The target is the archaeal sulfur carrier protein CysO.

Target sequence: MKIREIYVRFFGIISSETGHKEIKISTDAKNIGELIVEVCNKYDNLKKRLLSSEDSVLNRHVRCYVNGMDIRLIREYKTRLMDGDKILFLVSFQGG

Starting nanobody: QVQLQESGGGLVQAGGSLRLSCAAAGRTSGINVVGWFRQAPGKEREFVGTMDWRSGETYYADSVKGRFIISRDNAKNTVYLQMNSLKPEDTAVYYCAAEVFDRGERTWDDYWGQGTQVTVSS

Every structure and every effect on binding described here comes from computation rather than experiment.

## Trial 1: R106→E

Binder R106, in CDR3, hydrogen-bonds through its backbone to target K86. How would R106→E change engagement with the target?

Predicted engagement is about the same, so the starting design remains the incumbent. E106 keeps the backbone bond, which probably explains why reversing the charge matters so little.

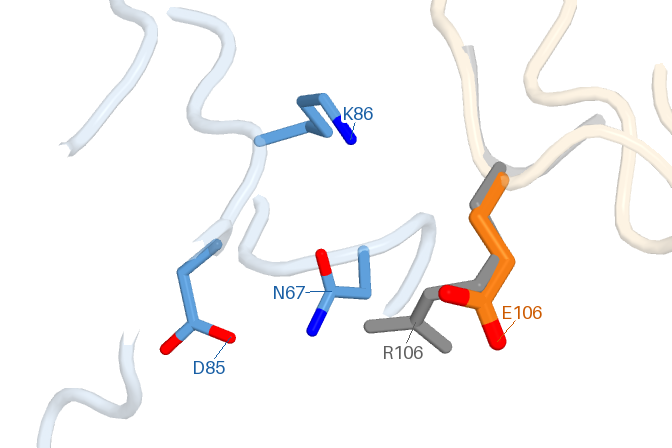
R106→E, with the old side chain in gray, the new one in orange, and target N67, D85 and K86 in blue. Each close-up shows one of several predicted models, with close polar atoms joined by dashes; the text counts only contacts that most of the models share.

## Trial 2: T58→V and Y59→S

In CDR2, binder T58 grazes target S92, F93 and Q94, while binder Y59 rests against target I13 and V91 and hydrogen-bonds to R49. Would the nanobody bind better or worse after T58→V and Y59→S?

Far worse, by prediction. V58 forms a backbone bond with target F93, and S59 contacts V91 and F93 but misses I13 and R49. Losing tyrosine's reach is a plausible cause, though the swaps are not tested separately.

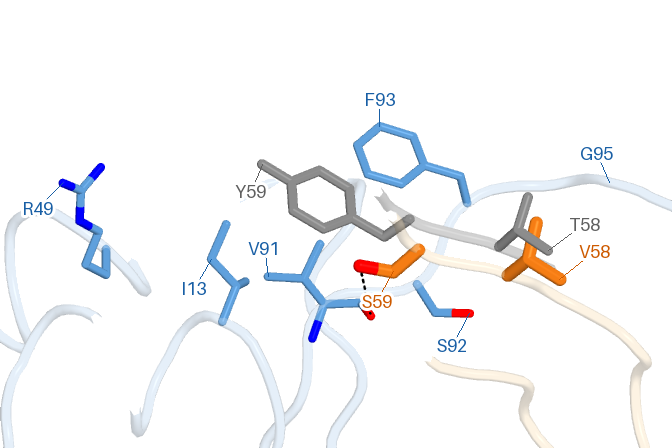
T58→V and Y59→S beside target I13, R49, V91, S92 and F93.

## Trial 3: D52→L and A97→W

Binder D52 hydrogen-bonds to target Y65 and touches S92, and binder A97 sits against target F11. Is the variant with D52→L and A97→W an upgrade or a downgrade?

A large predicted downgrade. No reliable pose emerges, so the new contacts are unknown. Tryptophan may be too bulky for alanine's place beside target F11.

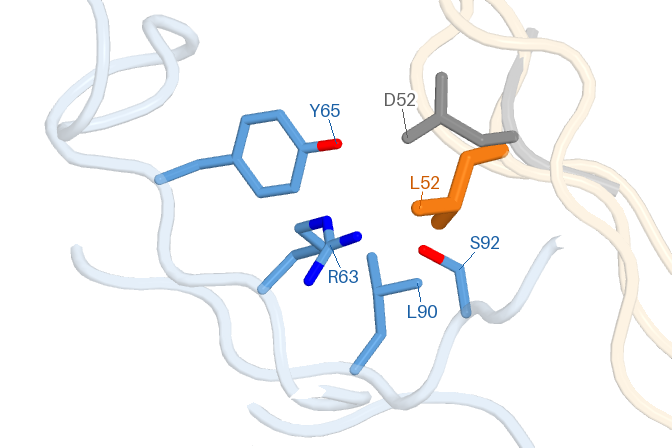
D52→L laid onto the incumbent's pose, near target R63, Y65, L90 and S92.

## Trial 4: E99→F and F101→W

Binder E99 forms salt bridges with target R9 and K21 and touches F11 and L88. Binder F101 lies against target N67, G68 and K86. Suppose E99→F and F101→W are introduced: what happens to binding?

It is predicted to weaken greatly. W101 adds a hydrogen bond to the backbone of target N67, but F99 forms neither salt bridge. The pose shifts, and binder F47 and T50 lose their hold on the target's F11 to I13 stretch. Removing an acid that faces basic residues may be responsible.

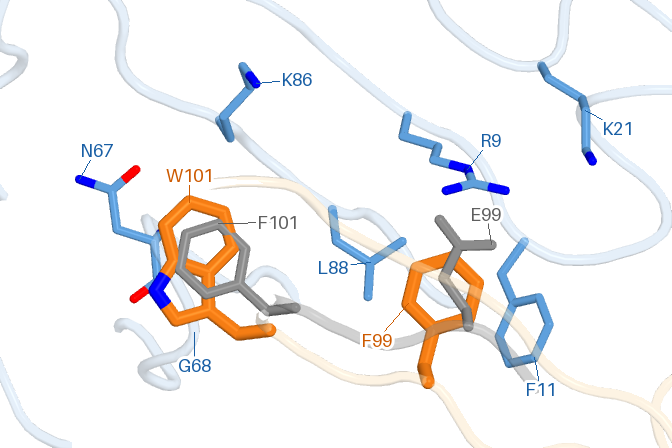
E99→F and F101→W among target R9, F11, K21, N67, G68, K86 and L88.

## Trial 5: G56→D

Binder G56, in CDR2, makes no lasting contact with the target. Does G56→D improve complementarity at the interface?

Predicted binding improves, and this variant becomes the incumbent. D56 has no consistent target partner either, so the contacts do not explain the gain.

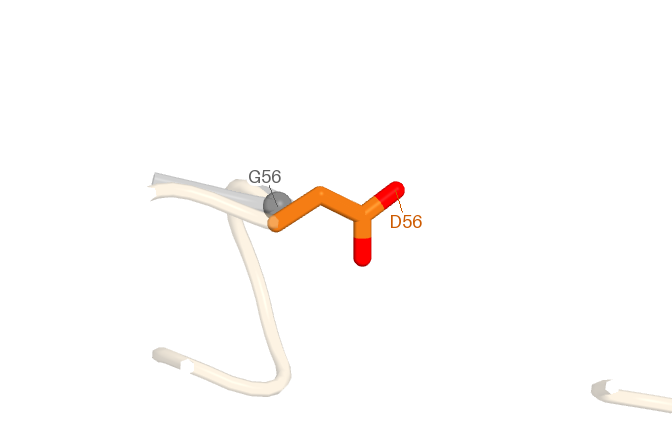
G56→D, with no target residue close enough to draw.

## Trial 6: D110→G

Binder D110, in CDR3, forms salt bridges with target R9 and K21. What is the verdict on D110→G: tighter, looser or the same?

Much looser, as modelled. G110 only brushes target R9, and the incumbent's contacts from Y59, Y60 and K65 to target Q94 also disappear. This basic patch of the target appears to need a negative charge opposite it.

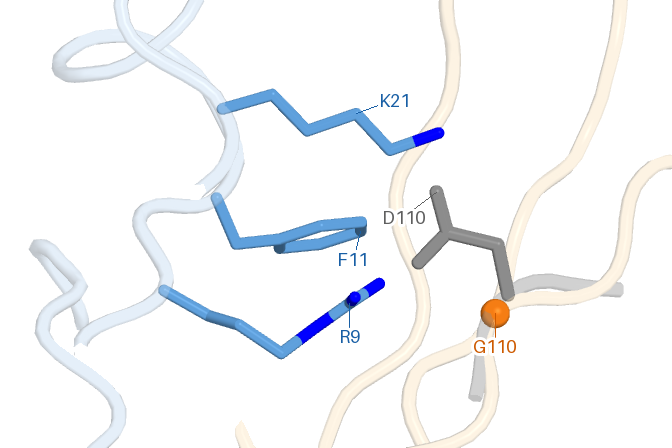
D110→G beside target R9, F11 and K21.

## Trial 7: V33→Y and R106→D

Binder V33, in CDR1, nestles against target F11 and L90. In the incumbent, R106 pairs with target D85 and keeps its backbone bond to K86. How would V33→Y and R106→D change engagement?

They sharply weaken predicted engagement and leave no trustworthy pose. Since position 106 accepts an acid in trial 1, crowding by tyrosine is the likelier cause, although repulsion between D106 and target D85 could contribute.

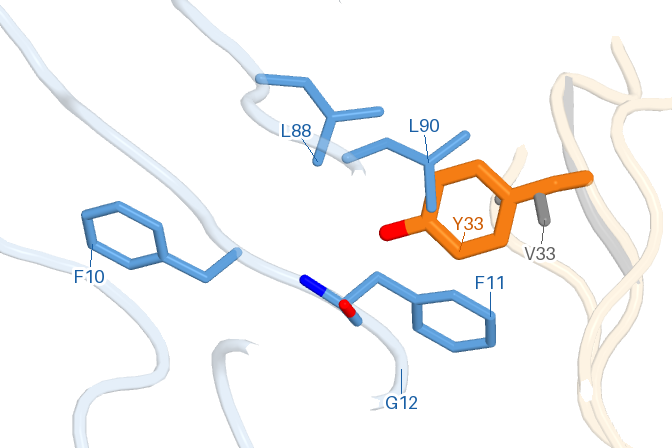
V33→Y laid onto the incumbent's pose, near target F10, F11, G12, L88 and L90.

## Trial 8: T107→V

Binder T107 makes only glancing contact with target K86. Would the nanobody bind better or worse after T107→V?

Neither: predicted binding is similar, and the incumbent stays. V107 is just as peripheral, which suggests that threonine's hydroxyl contributes little here.

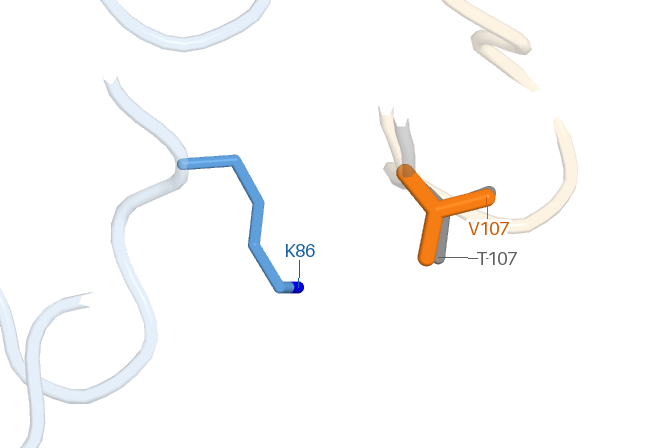
T107→V beside target K86.

## Trial 9: W108→F and D109→F

Binder W108 spreads across target R9, Y65, G68, K86 and L88 and hydrogen-bonds to the K86 backbone. Its neighbor D109 scarcely reaches target R9. Is the variant with W108→F and D109→F an upgrade or a downgrade?

A steep computed downgrade, with no dependable pose. Phenylalanine lacks tryptophan's breadth and ring NH, which could explain the loss, but removing the neighboring acid may also matter.

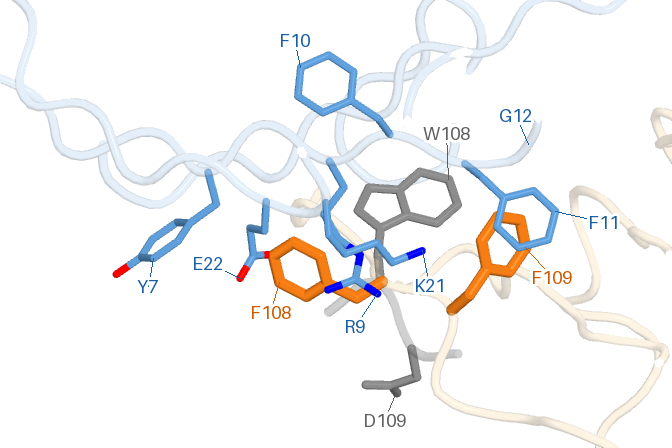
W108→F and D109→F laid onto the incumbent's pose, with target residues including Y7, R9, F11 and K21.

## Trial 10: F101→W

Binder F101 covers target N67, G68 and K86. Suppose F101→W is introduced alone: what happens to binding?

It is predicted to improve, and W101 joins D56 in the incumbent. Tryptophan keeps the same neighbors and adds a hydrogen bond to the backbone of target N67, so its larger ring or its NH probably helps. This also points to E99→F as the damaging swap in trial 4.

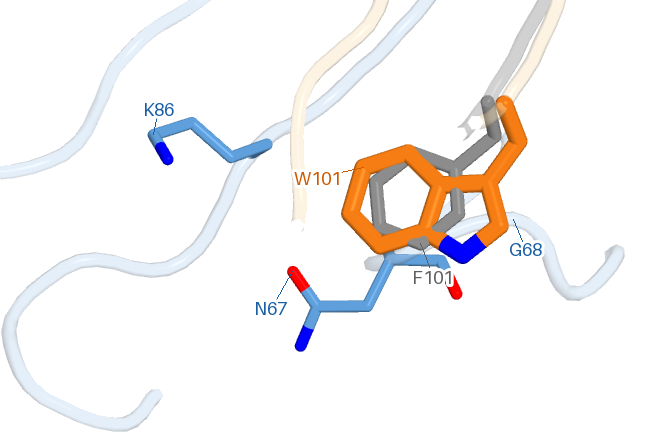
F101→W beside target N67, G68 and K86.

## Trial 11: T50→V

Binder T50, in CDR2, leans on target F11. Does T50→V improve complementarity?

No, predicted binding becomes far worse. V50 still touches target F11, but the binder adopts a different pose. The two side chains are similar in size, so the hydroxyl may help position the binder, though the contacts do not show how.

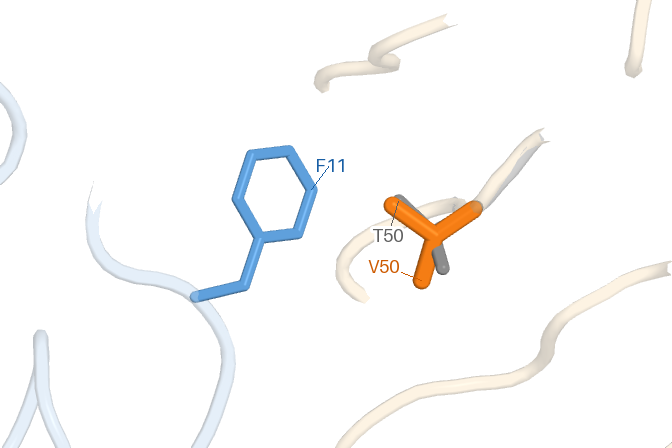
T50→V beside target F11, with the old binder laid onto the new pose.

## Trial 12: N32→F and D110→E

Binder N32 touches target Y65, and binder D110 bridges to target R9 and K21. What is the verdict on N32→F with D110→E: tighter, looser or the same?

Tighter, by prediction, and both swaps enter the incumbent. F32 lies against target Y65 and G68. E110 touches target F11 and keeps the K21 salt bridge, while binder E99 now bridges only to R9. Broader aromatic contact and a longer acid could each help, but neither can be credited alone.

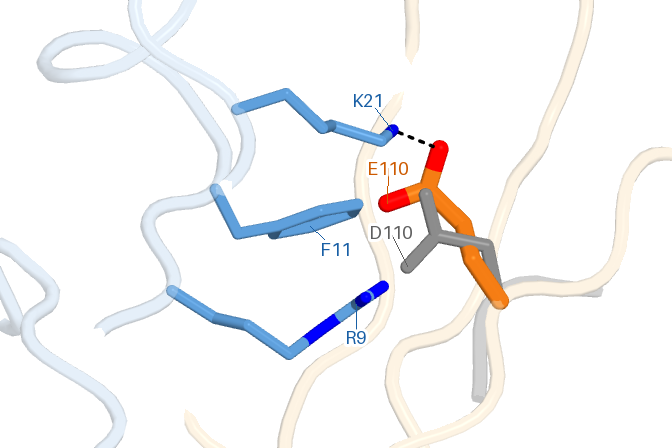
D110→E beside target R9, F11 and K21.

## Trial 13: E57→V and Y59→L

Binder E57 forms a salt bridge with target R63 and touches F93. Binder Y59 now contacts target I13, V91, F93 and Q94 and hydrogen-bonds to R49. How would E57→V and Y59→L change engagement?

They weaken it in the model. V57 retains only target F93, L59 retains only V91, and nearby binder residues let go of target Q94. As in trial 2, losing tyrosine's ring and hydroxyl is a plausible but unisolated cause.

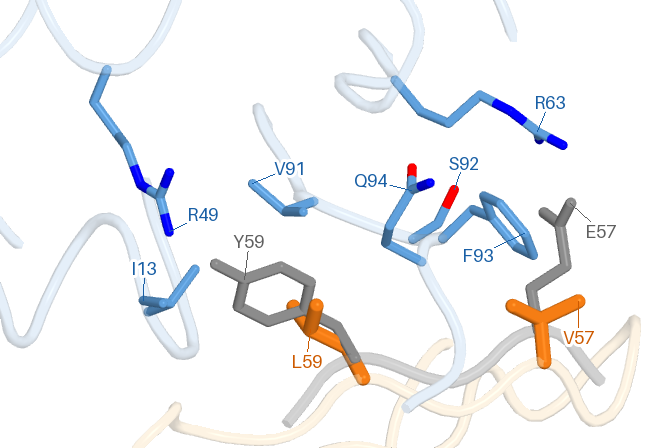
E57→V and Y59→L among target I13, R49, R63, V91, F93 and Q94.

## Trial 14: F32→H and E99→D

Binder F32 rests on target Y65 and G68, while binder E99 pairs with target R9 and touches F11 and L88. Would the nanobody bind better or worse after F32→H and E99→D?

Much worse, according to the prediction. H32 keeps its neighbors and hydrogen-bonds to the backbone of target G68. D99 bridges to target R9 and K21 but no longer reaches L88. The added polar contacts apparently cannot offset reduced nonpolar packing at one or both positions.

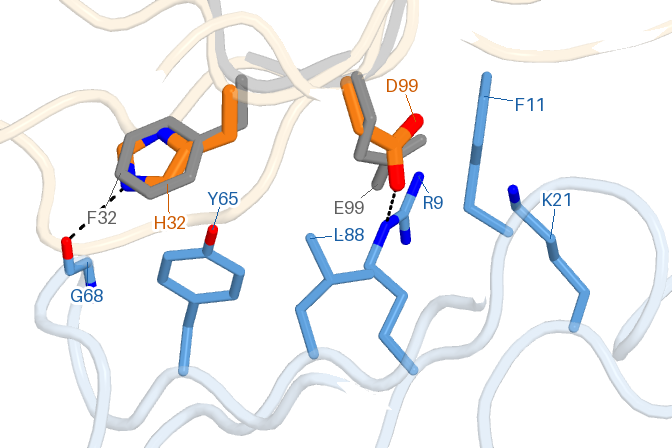
F32→H and E99→D among target R9, F11, K21, Y65, G68 and L88.

## Trial 15: E57→D

Binder E57 pairs with target R63 and lies against F93. Is the E57→D variant an upgrade or a downgrade?

Neither: it is a predicted sideways move, and the incumbent stays. The shorter D57 keeps target F93 but loses the salt bridge. That bridge therefore seems dispensable, which casts more suspicion on Y59→L in trial 13.

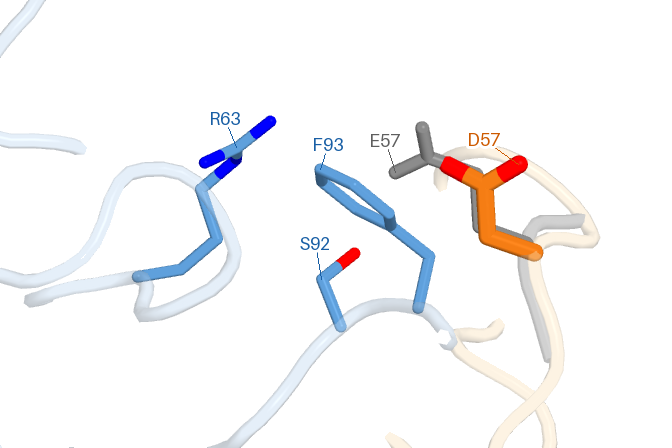
E57→D beside target R63, S92 and F93.

## Trial 16: D52→M

Binder D52 now touches and hydrogen-bonds to target S92. Suppose D52→M is introduced: what happens to binding?

Little change is predicted, and the swap is not kept. M52 trades the hydrogen bond for packing against target L90 and S92, perhaps an even exchange. Tolerance of a nonpolar residue here suggests that A97→W is the larger problem in trial 3.

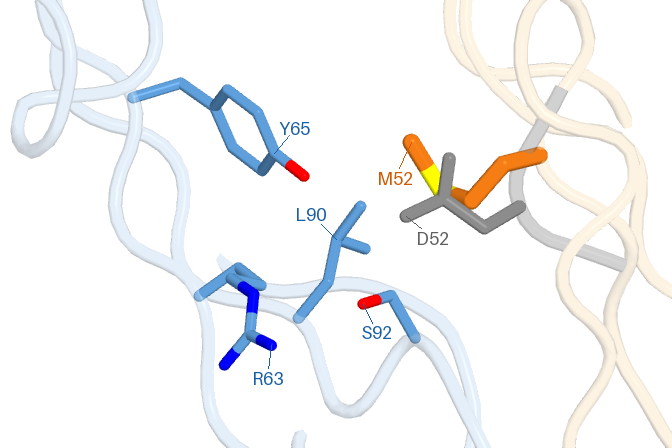
D52→M beside target R63, Y65, L90 and S92.

## What CysO wants from a binder

The best design is the incumbent from trial 12. It carries N32→F, G56→D, F101→W and D110→E, and its predicted binding is far better than the starting design's, with a confidently modelled interface.

Final sequence: QVQLQESGGGLVQAGGSLRLSCAAAGRTSGIFVVGWFRQAPGKEREFVGTMDWRSDETYYADSVKGRFIISRDNAKNTVYLQMNSLKPEDTAVYYCAAEVWDRGERTWDEYWGQGTQVTVSS

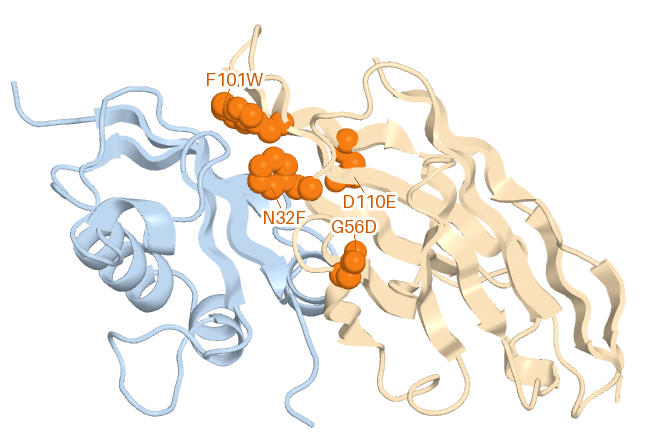
The final complex, with the target in pale blue, the binder in pale orange, and side chains that differ from the start as orange spheres.

The predictions favor a close fit around target F11, made by compact binder residues V33, T50 and A97, with framework F37 and F47 covering the target's F11 to I13 stretch. They also favor acids at binder positions 99 and 110, facing target R9 and K21. The best design has glutamate at both.

Aromatic side chains supply much of the remaining interface. Binder F32, W101 and W108 cover the target surface around Y65, G68 and K86, while binder Y59 reaches target I13, R49 and V91. Aspartate is favored at binder position 56, for reasons the contacts do not reveal. Binder positions 52, 57, 106 and 107 each tolerate a lone swap without clear gain.

The predictions argue against removing the acid at binder position 110 or replacing T50 with valine. With less certainty, because the evidence comes from paired swaps, they also disfavor bulky rings at 33 or 97, smaller residues at 59 or 108, and a shorter or uncharged side chain at 99.